Q: The target is an SCP2 sterol-binding domain-containing protein from Bacillota.

Target sequence: MATAEELREALEDFVFRYREEPRLKVMNRDWDRVLHVAPTDLPEGHFTLRVKDGDVFLEDGAPENPDMVLRATSDLLTDLFFGDISPTEPYMKGDLRIEASEEDTMRLDVITLMIWGE

Starting minibinder: SIEERIENIVKKFKELMGVKPEAMRKLIAKYAGDPDSLEKYVEILEGNIEAVEEEVEKEAALQ

Backbone model:
């Protein structure tokens, strides 16, 4: 089980990598969204990733009205956001639950591709 | 055709963003089993390309 601080470090790394790709800001400037990072096993490890004007911001705690929710164990979420594993197999096995519209899922897939080439 | 649009997307993501063609094709293939989903995804990717091309053209015009 990862700690809240370990999960925060993975999310901070993701934000850093996102910001290192300026084309993501351009591509996502009309896609304002709120993402709930929701560990199933770590009550204090809930976070918000806010997409606003193509930028991404990390906030502590669960959002009130998320557009998207990622549910998995804290270990899985930490590994995903560090880019150490692909989401595909965990999603197919049911270990990763993605609660999002089809369009929003497609946008997340593009972000993952742009950051890690997958 | 949708096939021609996909080939253009693969080319543009490589040229503009440095994305490997095989990685882009693998991503697009995720939606290939549903024509409505595929069309929606192709439209999203085309919008991404247009946004980046507009920014590149805008920057070139300011030189």
């Amino acid at each position: 089980m990862a700690t809240a601080e370990e999960l925060r470090e993975a999310l901070e790394d993701f934000v850093f990598r996102y910001r290192e790709e300026p084309r993501l800001k351009v591509m996502n400037r009309d896609w304002d969204r709120v993402l709930h990072v929701a560990p199933t096993d770590l009550p204090e490890g809930h976070f918000t990733l806010r997409v606003k004007d193509g930028d991404v911001f990390l906030e502590d705690g669960a959002p009130e009205n998320p557009d998207m929710v990622l549910r998995a164990t804290s270990d899985l979420l930490t590994d995903l956001f560090f880019g150490d594993i692909s989401p595909t197999e965990p999603y197919m096995k049911g270990d990763l639950r993605i609660e999002a519209s089809e369009e929003d899922t497609m946008r997340l897939d593009v972000i993952t591709l742009m950051i890690w080439g997958e | 055709s949708i096939e021609e649009r996909i080939e253009n997307i693969v080319k543009k993501f490589k040229e503009l963003m440095g994305v490997k063609p095989e990685a882009m094709r693998k991503l697009i293939a995720k939606y290939a089993g549903d024509p409505d989903s595929l069309e929606k995804y192709v439209e999203i990717l085309e919008g991404n390309i247009e946004a980046v091309e507009e920014e590149v053209e805008k920057e070139a015009a300011l030189q």

A: The structures and binding outcomes that follow are all computer predictions, not measurements.

Q: What does Asn48Trp do in the binder's third helix?

A: It is predicted to diminish binding. Asn48 rests against the target's Met27, and tryptophan also reaches Met106, Arg107 and Val110. Contacts shift elsewhere: the binder gains some with target Val110 and Met114, but its Met24 leaves Leu113, its Lys40 leaves Met106, and its Ser37 loses a hydrogen bond to Glu102. The bulky ring may change how the binder sits. The starting design remains the running best.

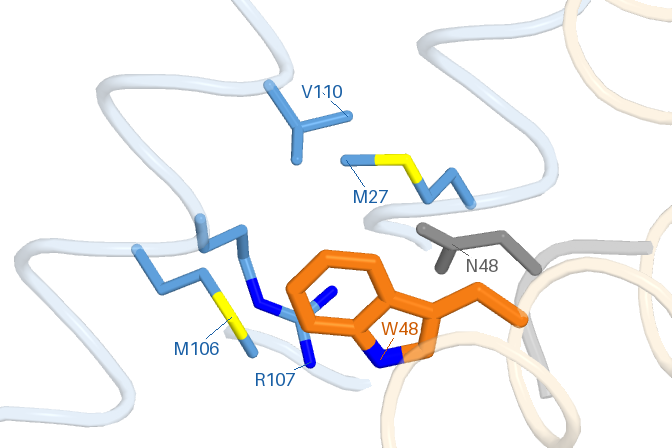
Asn48Trp is shown with the old side chain in gray, the new one in orange, and target Met27, Met106, Arg107 and Val110 in blue. Throughout, dashed lines are the polar contacts of just the one model drawn; the text goes by what most predictions agree on, which may be fewer bonds.

Q: And Lys40Leu, in the same helix?

A: This mutant scores level with the running best and is not kept. Lysine lies against the target's Met106, while leucine touches Glu102 and Glu103 as well. A hydrocarbon side chain may have little to gain beside those acidic residues.

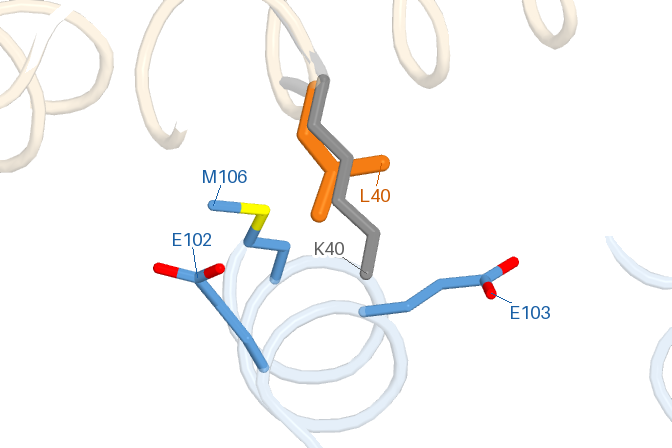
Lys40Leu is shown with target Glu102, Glu103 and Met106.

Q: How does Phe13Leu fare in the first helix?

A: It scores far below the running best. Both side chains touch the target's Met114, so the direct contact does not explain the drop. The smaller leucine may support the binder's helices less well than an aromatic ring. The binder's Asp34 also ends up near target Glu102, where like charges could repel.

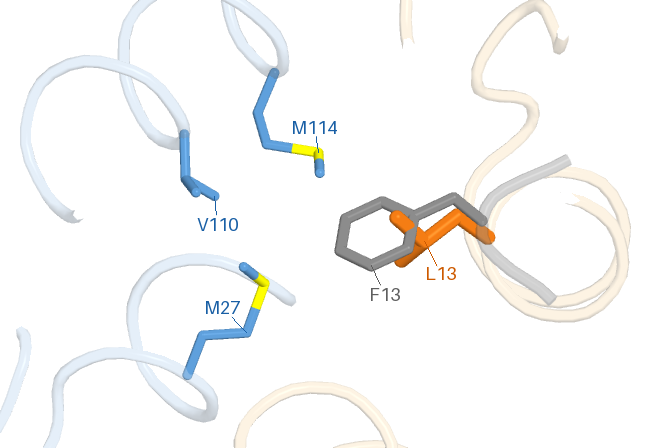
Phe13Leu is shown with target Met27, Val110 and Met114.

Q: What about Met24Leu + Asp34Asn + Lys58Arg?

A: Together they are predicted to boost binding, and this mutant becomes the running best. In the second helix, Leu24 keeps methionine's contact with the target's Leu113. Loop position 34 has no steady target contact before or after, while Arg58, in the third helix, comes near the like-charged target Arg29. These contacts offer no clear reason for the gain. Leucine may fit more snugly, or removing a negative charge may help near the target's acidic residues, but no substitution can be credited alone.

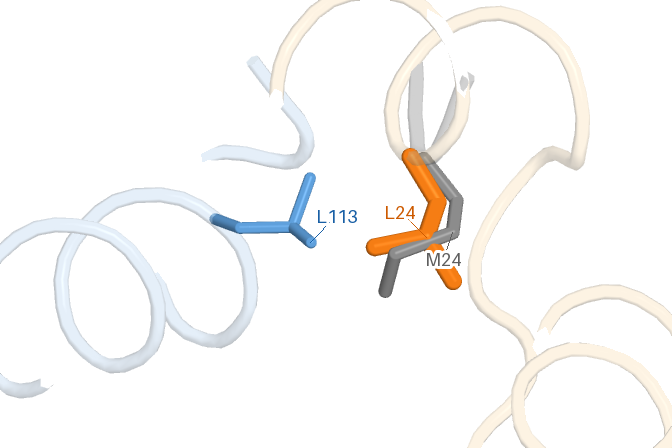
Met24Leu is shown with target Leu113.

Q: With those carried forward, what comes of Leu16Glu + Ser37Asp + Ala51Ile?

A: The mutant falls far below the running best. In the first helix, Glu16 retains the backbone hydrogen bond to target Arg23, and in the third, Ile51 touches target Val26 as alanine does. Asp37, also in the third helix, touches target Met106 but replaces serine's hydrogen bond to Glu102 with a close approach of negative charges. Repulsion is a plausible cause, though the other substitutions may contribute.

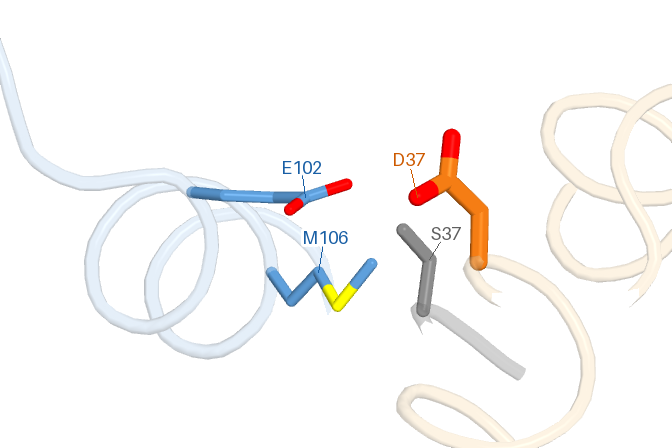
Ser37Asp is shown with target Glu102 and Met106.

Q: What happens with Phe13Tyr?

A: Predicted binding is essentially unchanged, so phenylalanine stays. In the running best, Phe13 only grazes the target's Met114. Tyrosine grazes Met27 instead, which the binder's Met17 now touches too. Keeping an aromatic ring may be what spares it the drop seen with leucine.

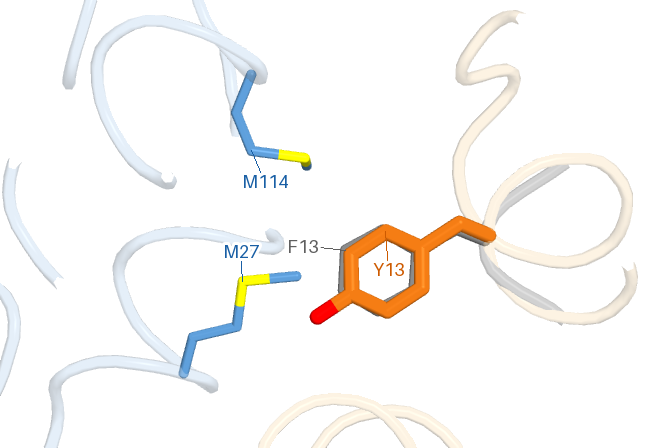
Phe13Tyr is shown with target Met27 and Met114.

Q: And Phe13Trp?

A: It scores about the same as the running best and is set aside. The larger ring lies against target Met27, Val110 and Met114, and the binder's Met17 gains Met27, but its Leu24 loses Leu113. Those changes may cancel. Position 13 appears to need an aromatic side chain more than it needs extensive target contact.

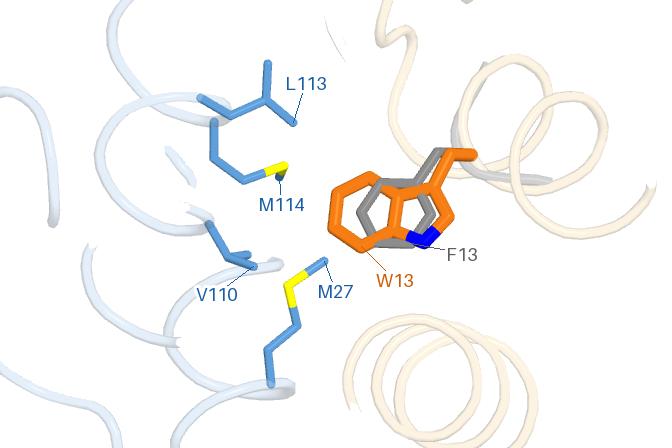
Phe13Trp is shown with target Met27, Val110, Leu113 and Met114.

Q: What does Ser37Leu do?

A: It makes no real difference to predicted binding, and serine stays. Leucine gives up the hydrogen bond to the target's Glu102 and rests against Glu102 and Met106 instead. That bond therefore seems dispensable, at least when packing replaces it.

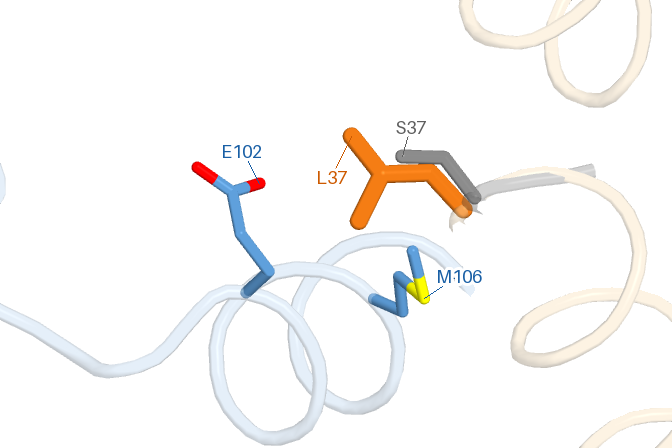
Ser37Leu is shown with target Glu102 and Met106.

Q: How does Leu16Met + Ser37Gln + Tyr41Lys compare?

A: It scores on a par with the running best and is not carried forward. Met16 keeps the backbone hydrogen bond to target Arg23. Gln37 still hydrogen-bonds to target Glu102 and packs against it and Met106. In the third helix, Tyr41 lies against target Met106 and Val110. Lysine loses Val110 but keeps Met106, hydrogen-bonds to its backbone and forms a salt bridge with Asp109. The polar interactions may offset the lost ring, though the separate effects are unknown.

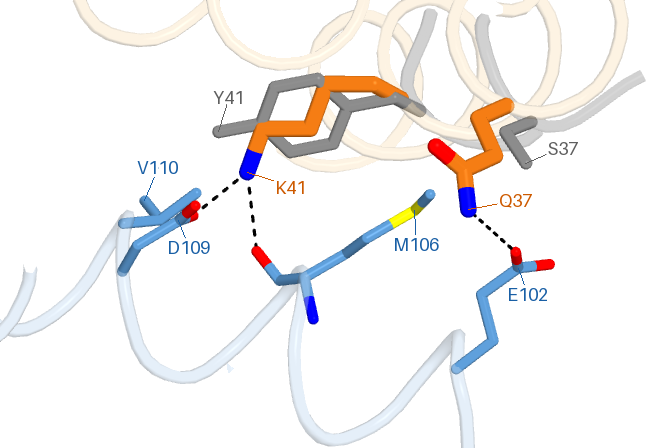
Tyr41Lys and Ser37Gln are shown with target Glu102, Met106, Asp109 and Val110.

Q: What about Leu16Tyr + Met17Trp + Tyr31Phe?

A: This combination is predicted to diminish binding sharply. Tyr16 preserves the backbone bond to target Arg23. Beside it, Met17 packs against target Arg23 and Met114, and tryptophan extends to Glu21 and Met27 too. In the second helix, Phe31 keeps target Met106 but lacks the hydroxyl that bonds to Asp109, and the binder's Leu27 also loses Asp109. Crowding at 17 or the looser hold on Asp109 could be responsible, and this mutant cannot separate them.

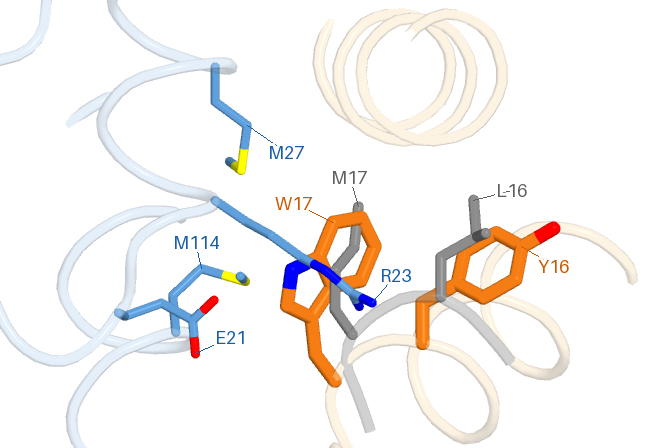
Met17Trp and Leu16Tyr are shown with target Glu21, Arg23, Met27 and Met114.

Q: And Met17Glu + Ser37Tyr + Val52Tyr?

A: It scores far below the running best, and its placement on the target is too uncertain for new contacts to be read. Beforehand, the binder's Met17 touches Arg23 and Met114, its Ser37 bonds to Glu102, and its Val52, in the third helix, touches Arg23 and Met27. A charge in methionine's largely nonpolar site, or rings in place of small side chains, could disrupt the fit, but that is conjecture.

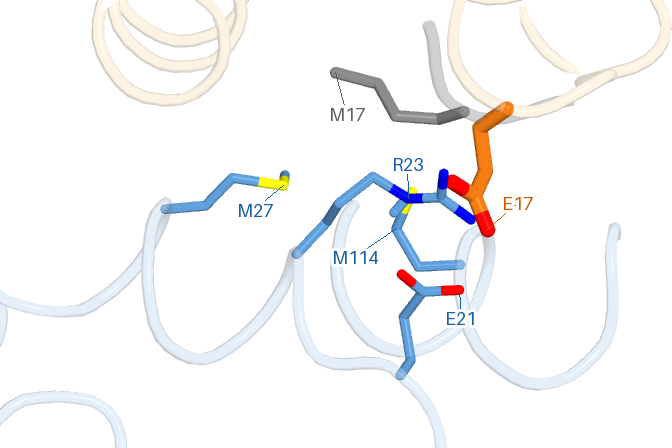
Met17Glu is shown near target Glu21, Arg23, Met27 and Met114, with the mutant laid onto the earlier design's pose.

Q: What follows from Val19Met + Lys40Tyr + Asn48Val?

A: Predicted binding drops steeply. In the loop after the first helix, Met19 adds target Met114 to valine's contact with Leu113. Lys40 in the running best touches target Met106 and Glu103 and forms a salt bridge with the latter. Tyrosine packs against Glu103 and hydrogen-bonds to it, but loses Met106. Val48 still touches target Met27, while the binder's Val52 no longer does. The lost methionine contacts may matter, as may valine's poor suitability for a helix, but no single cause is isolated.

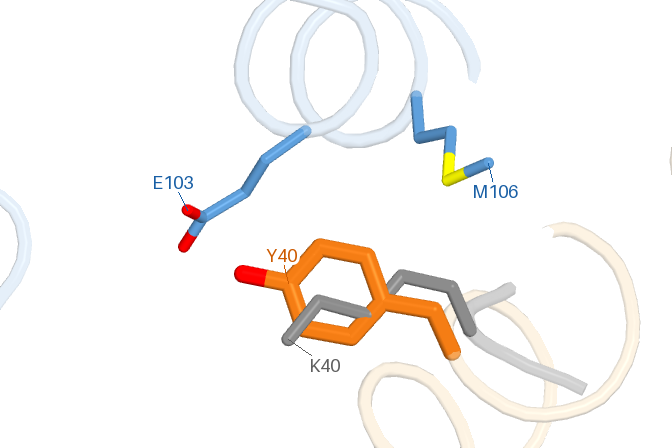
Lys40Tyr is shown with target Glu103 and Met106.

Q: How does Asn48Leu do?

A: It scores below the running best. Leucine keeps the target's Met27 and adds Val110, yet the binder's Ala51 loses Val26 and its Lys40 no longer packs against Glu103. New salt bridges, from binder Lys40 to Glu102 and binder Glu59 to Arg23, evidently do not compensate. As with tryptophan, a more hydrophobic residue here seems to unsettle the surrounding fit.

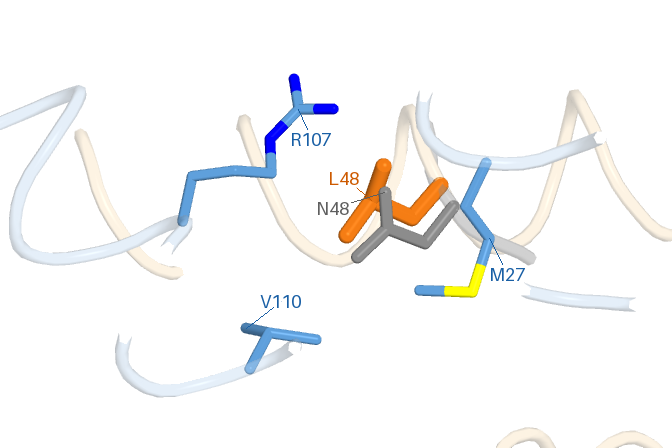
Asn48Leu is shown with target Met27, Arg107 and Val110.

Q: What is the effect of Met17Tyr?

A: It is predicted to diminish binding greatly. Tyrosine retains target Arg23 and Met114 and adds Met27, while the binder's Phe13 settles against Met114 and its Ala51 loses Val26. Those shifts do not readily explain so large a drop. One possibility is that the polar hydroxyl sits poorly near the target's methionines.

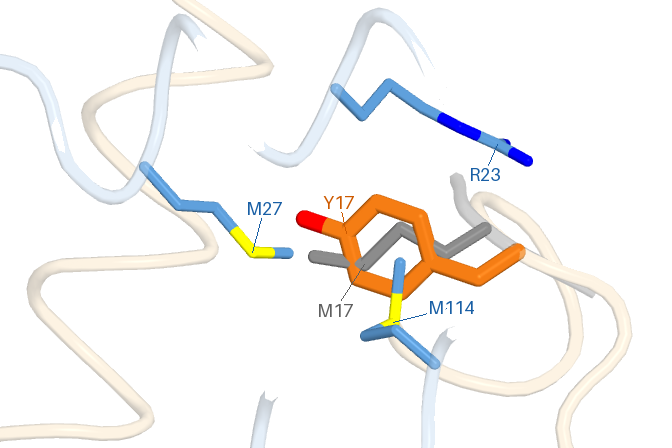
Met17Tyr is shown with target Arg23, Met27 and Met114.

Q: And Tyr41Phe?

A: This substitution is predicted to boost binding and joins the running best. Both rings lie against the target's Met106 and Val110, so the contacts alone do not account for the gain. Tyrosine's hydroxyl makes no evident hydrogen bond to the target, and removing it may avoid burying an unpaired polar group. The lysine tolerated here in combination, by contrast, finds polar partners.

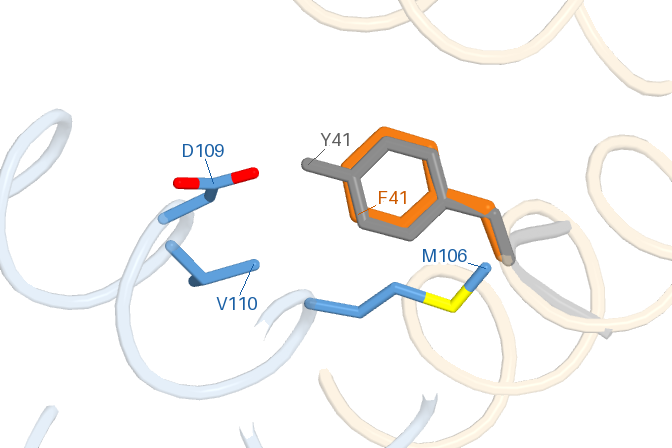
Tyr41Phe is shown with target Met106, Asp109 and Val110.

Q: What does Met17Phe do on that background?

A: It scores about even with the running best, so methionine stays. Like tyrosine, phenylalanine adds target Met27 to Arg23 and Met114, and the binder's Ala51 loses Val26. With such similar contacts, the hydroxyl becomes the likelier reason for tyrosine's drop, although the backgrounds differ at position 41.

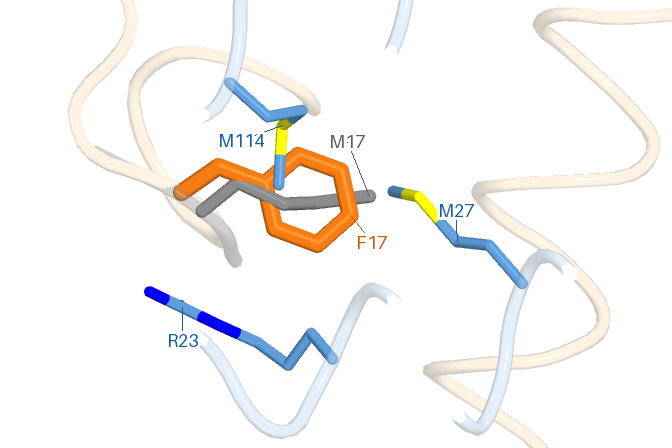
Met17Phe is shown with target Arg23, Met27 and Met114.

Q: Which design comes out best overall?

A: The one carrying Met24Leu + Asp34Asn + Tyr41Phe + Lys58Arg. It scores far above the starting design, and its interface is predicted with confidence.

Final sequence: SIEERIENIVKKFKELMGVKPEALRKLIAKYAGNPDSLEKFVEILEGNIEAVEEEVEREAALQ

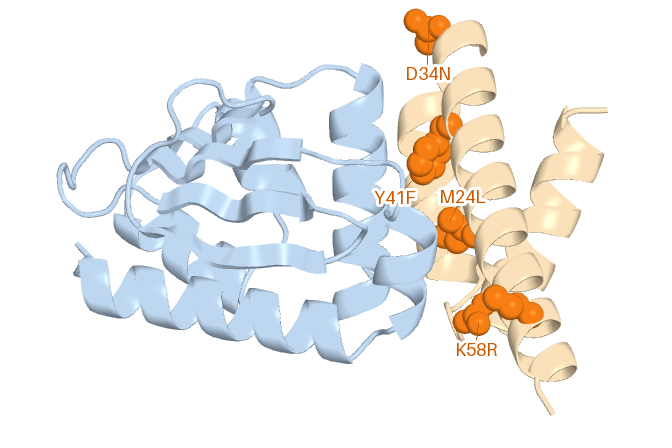
The final complex is shown with the target in pale blue, the binder in pale orange, and side chains that differ from the start as orange spheres.

Q: What does this target want from a binder?

A: The predictions favor close-fitting nonpolar side chains over the target's Met27, Met106, Val110, Leu113 and Met114. On the binder, that means methionine or phenylalanine at 17, phenylalanine at 41 and an aromatic ring at 13, with leucine preferred to methionine at 24 only as part of a combination. Binder Val19 and Leu27 also cover Leu113, Ile44 covers Met106, and Ala51 and Val52 meet Val26 and Met27, though these are not varied alone.

Around that packing, the best design keeps a backbone hydrogen bond from its Leu16 to target Arg23, and holds target Asp109 with a salt bridge from Lys30 and a hydrogen bond from Tyr31. Binder position 48 favors asparagine, while 37 and 40 each accept leucine without benefit.

The predictions argue against leucine at 13, tyrosine at 17, leucine or tryptophan at 48 and, less certainly, a negative charge beside the target's Glu102. Touching more of the target is not enough to boost predicted binding, and the gains here come from conservative substitutions that leave the packing largely intact.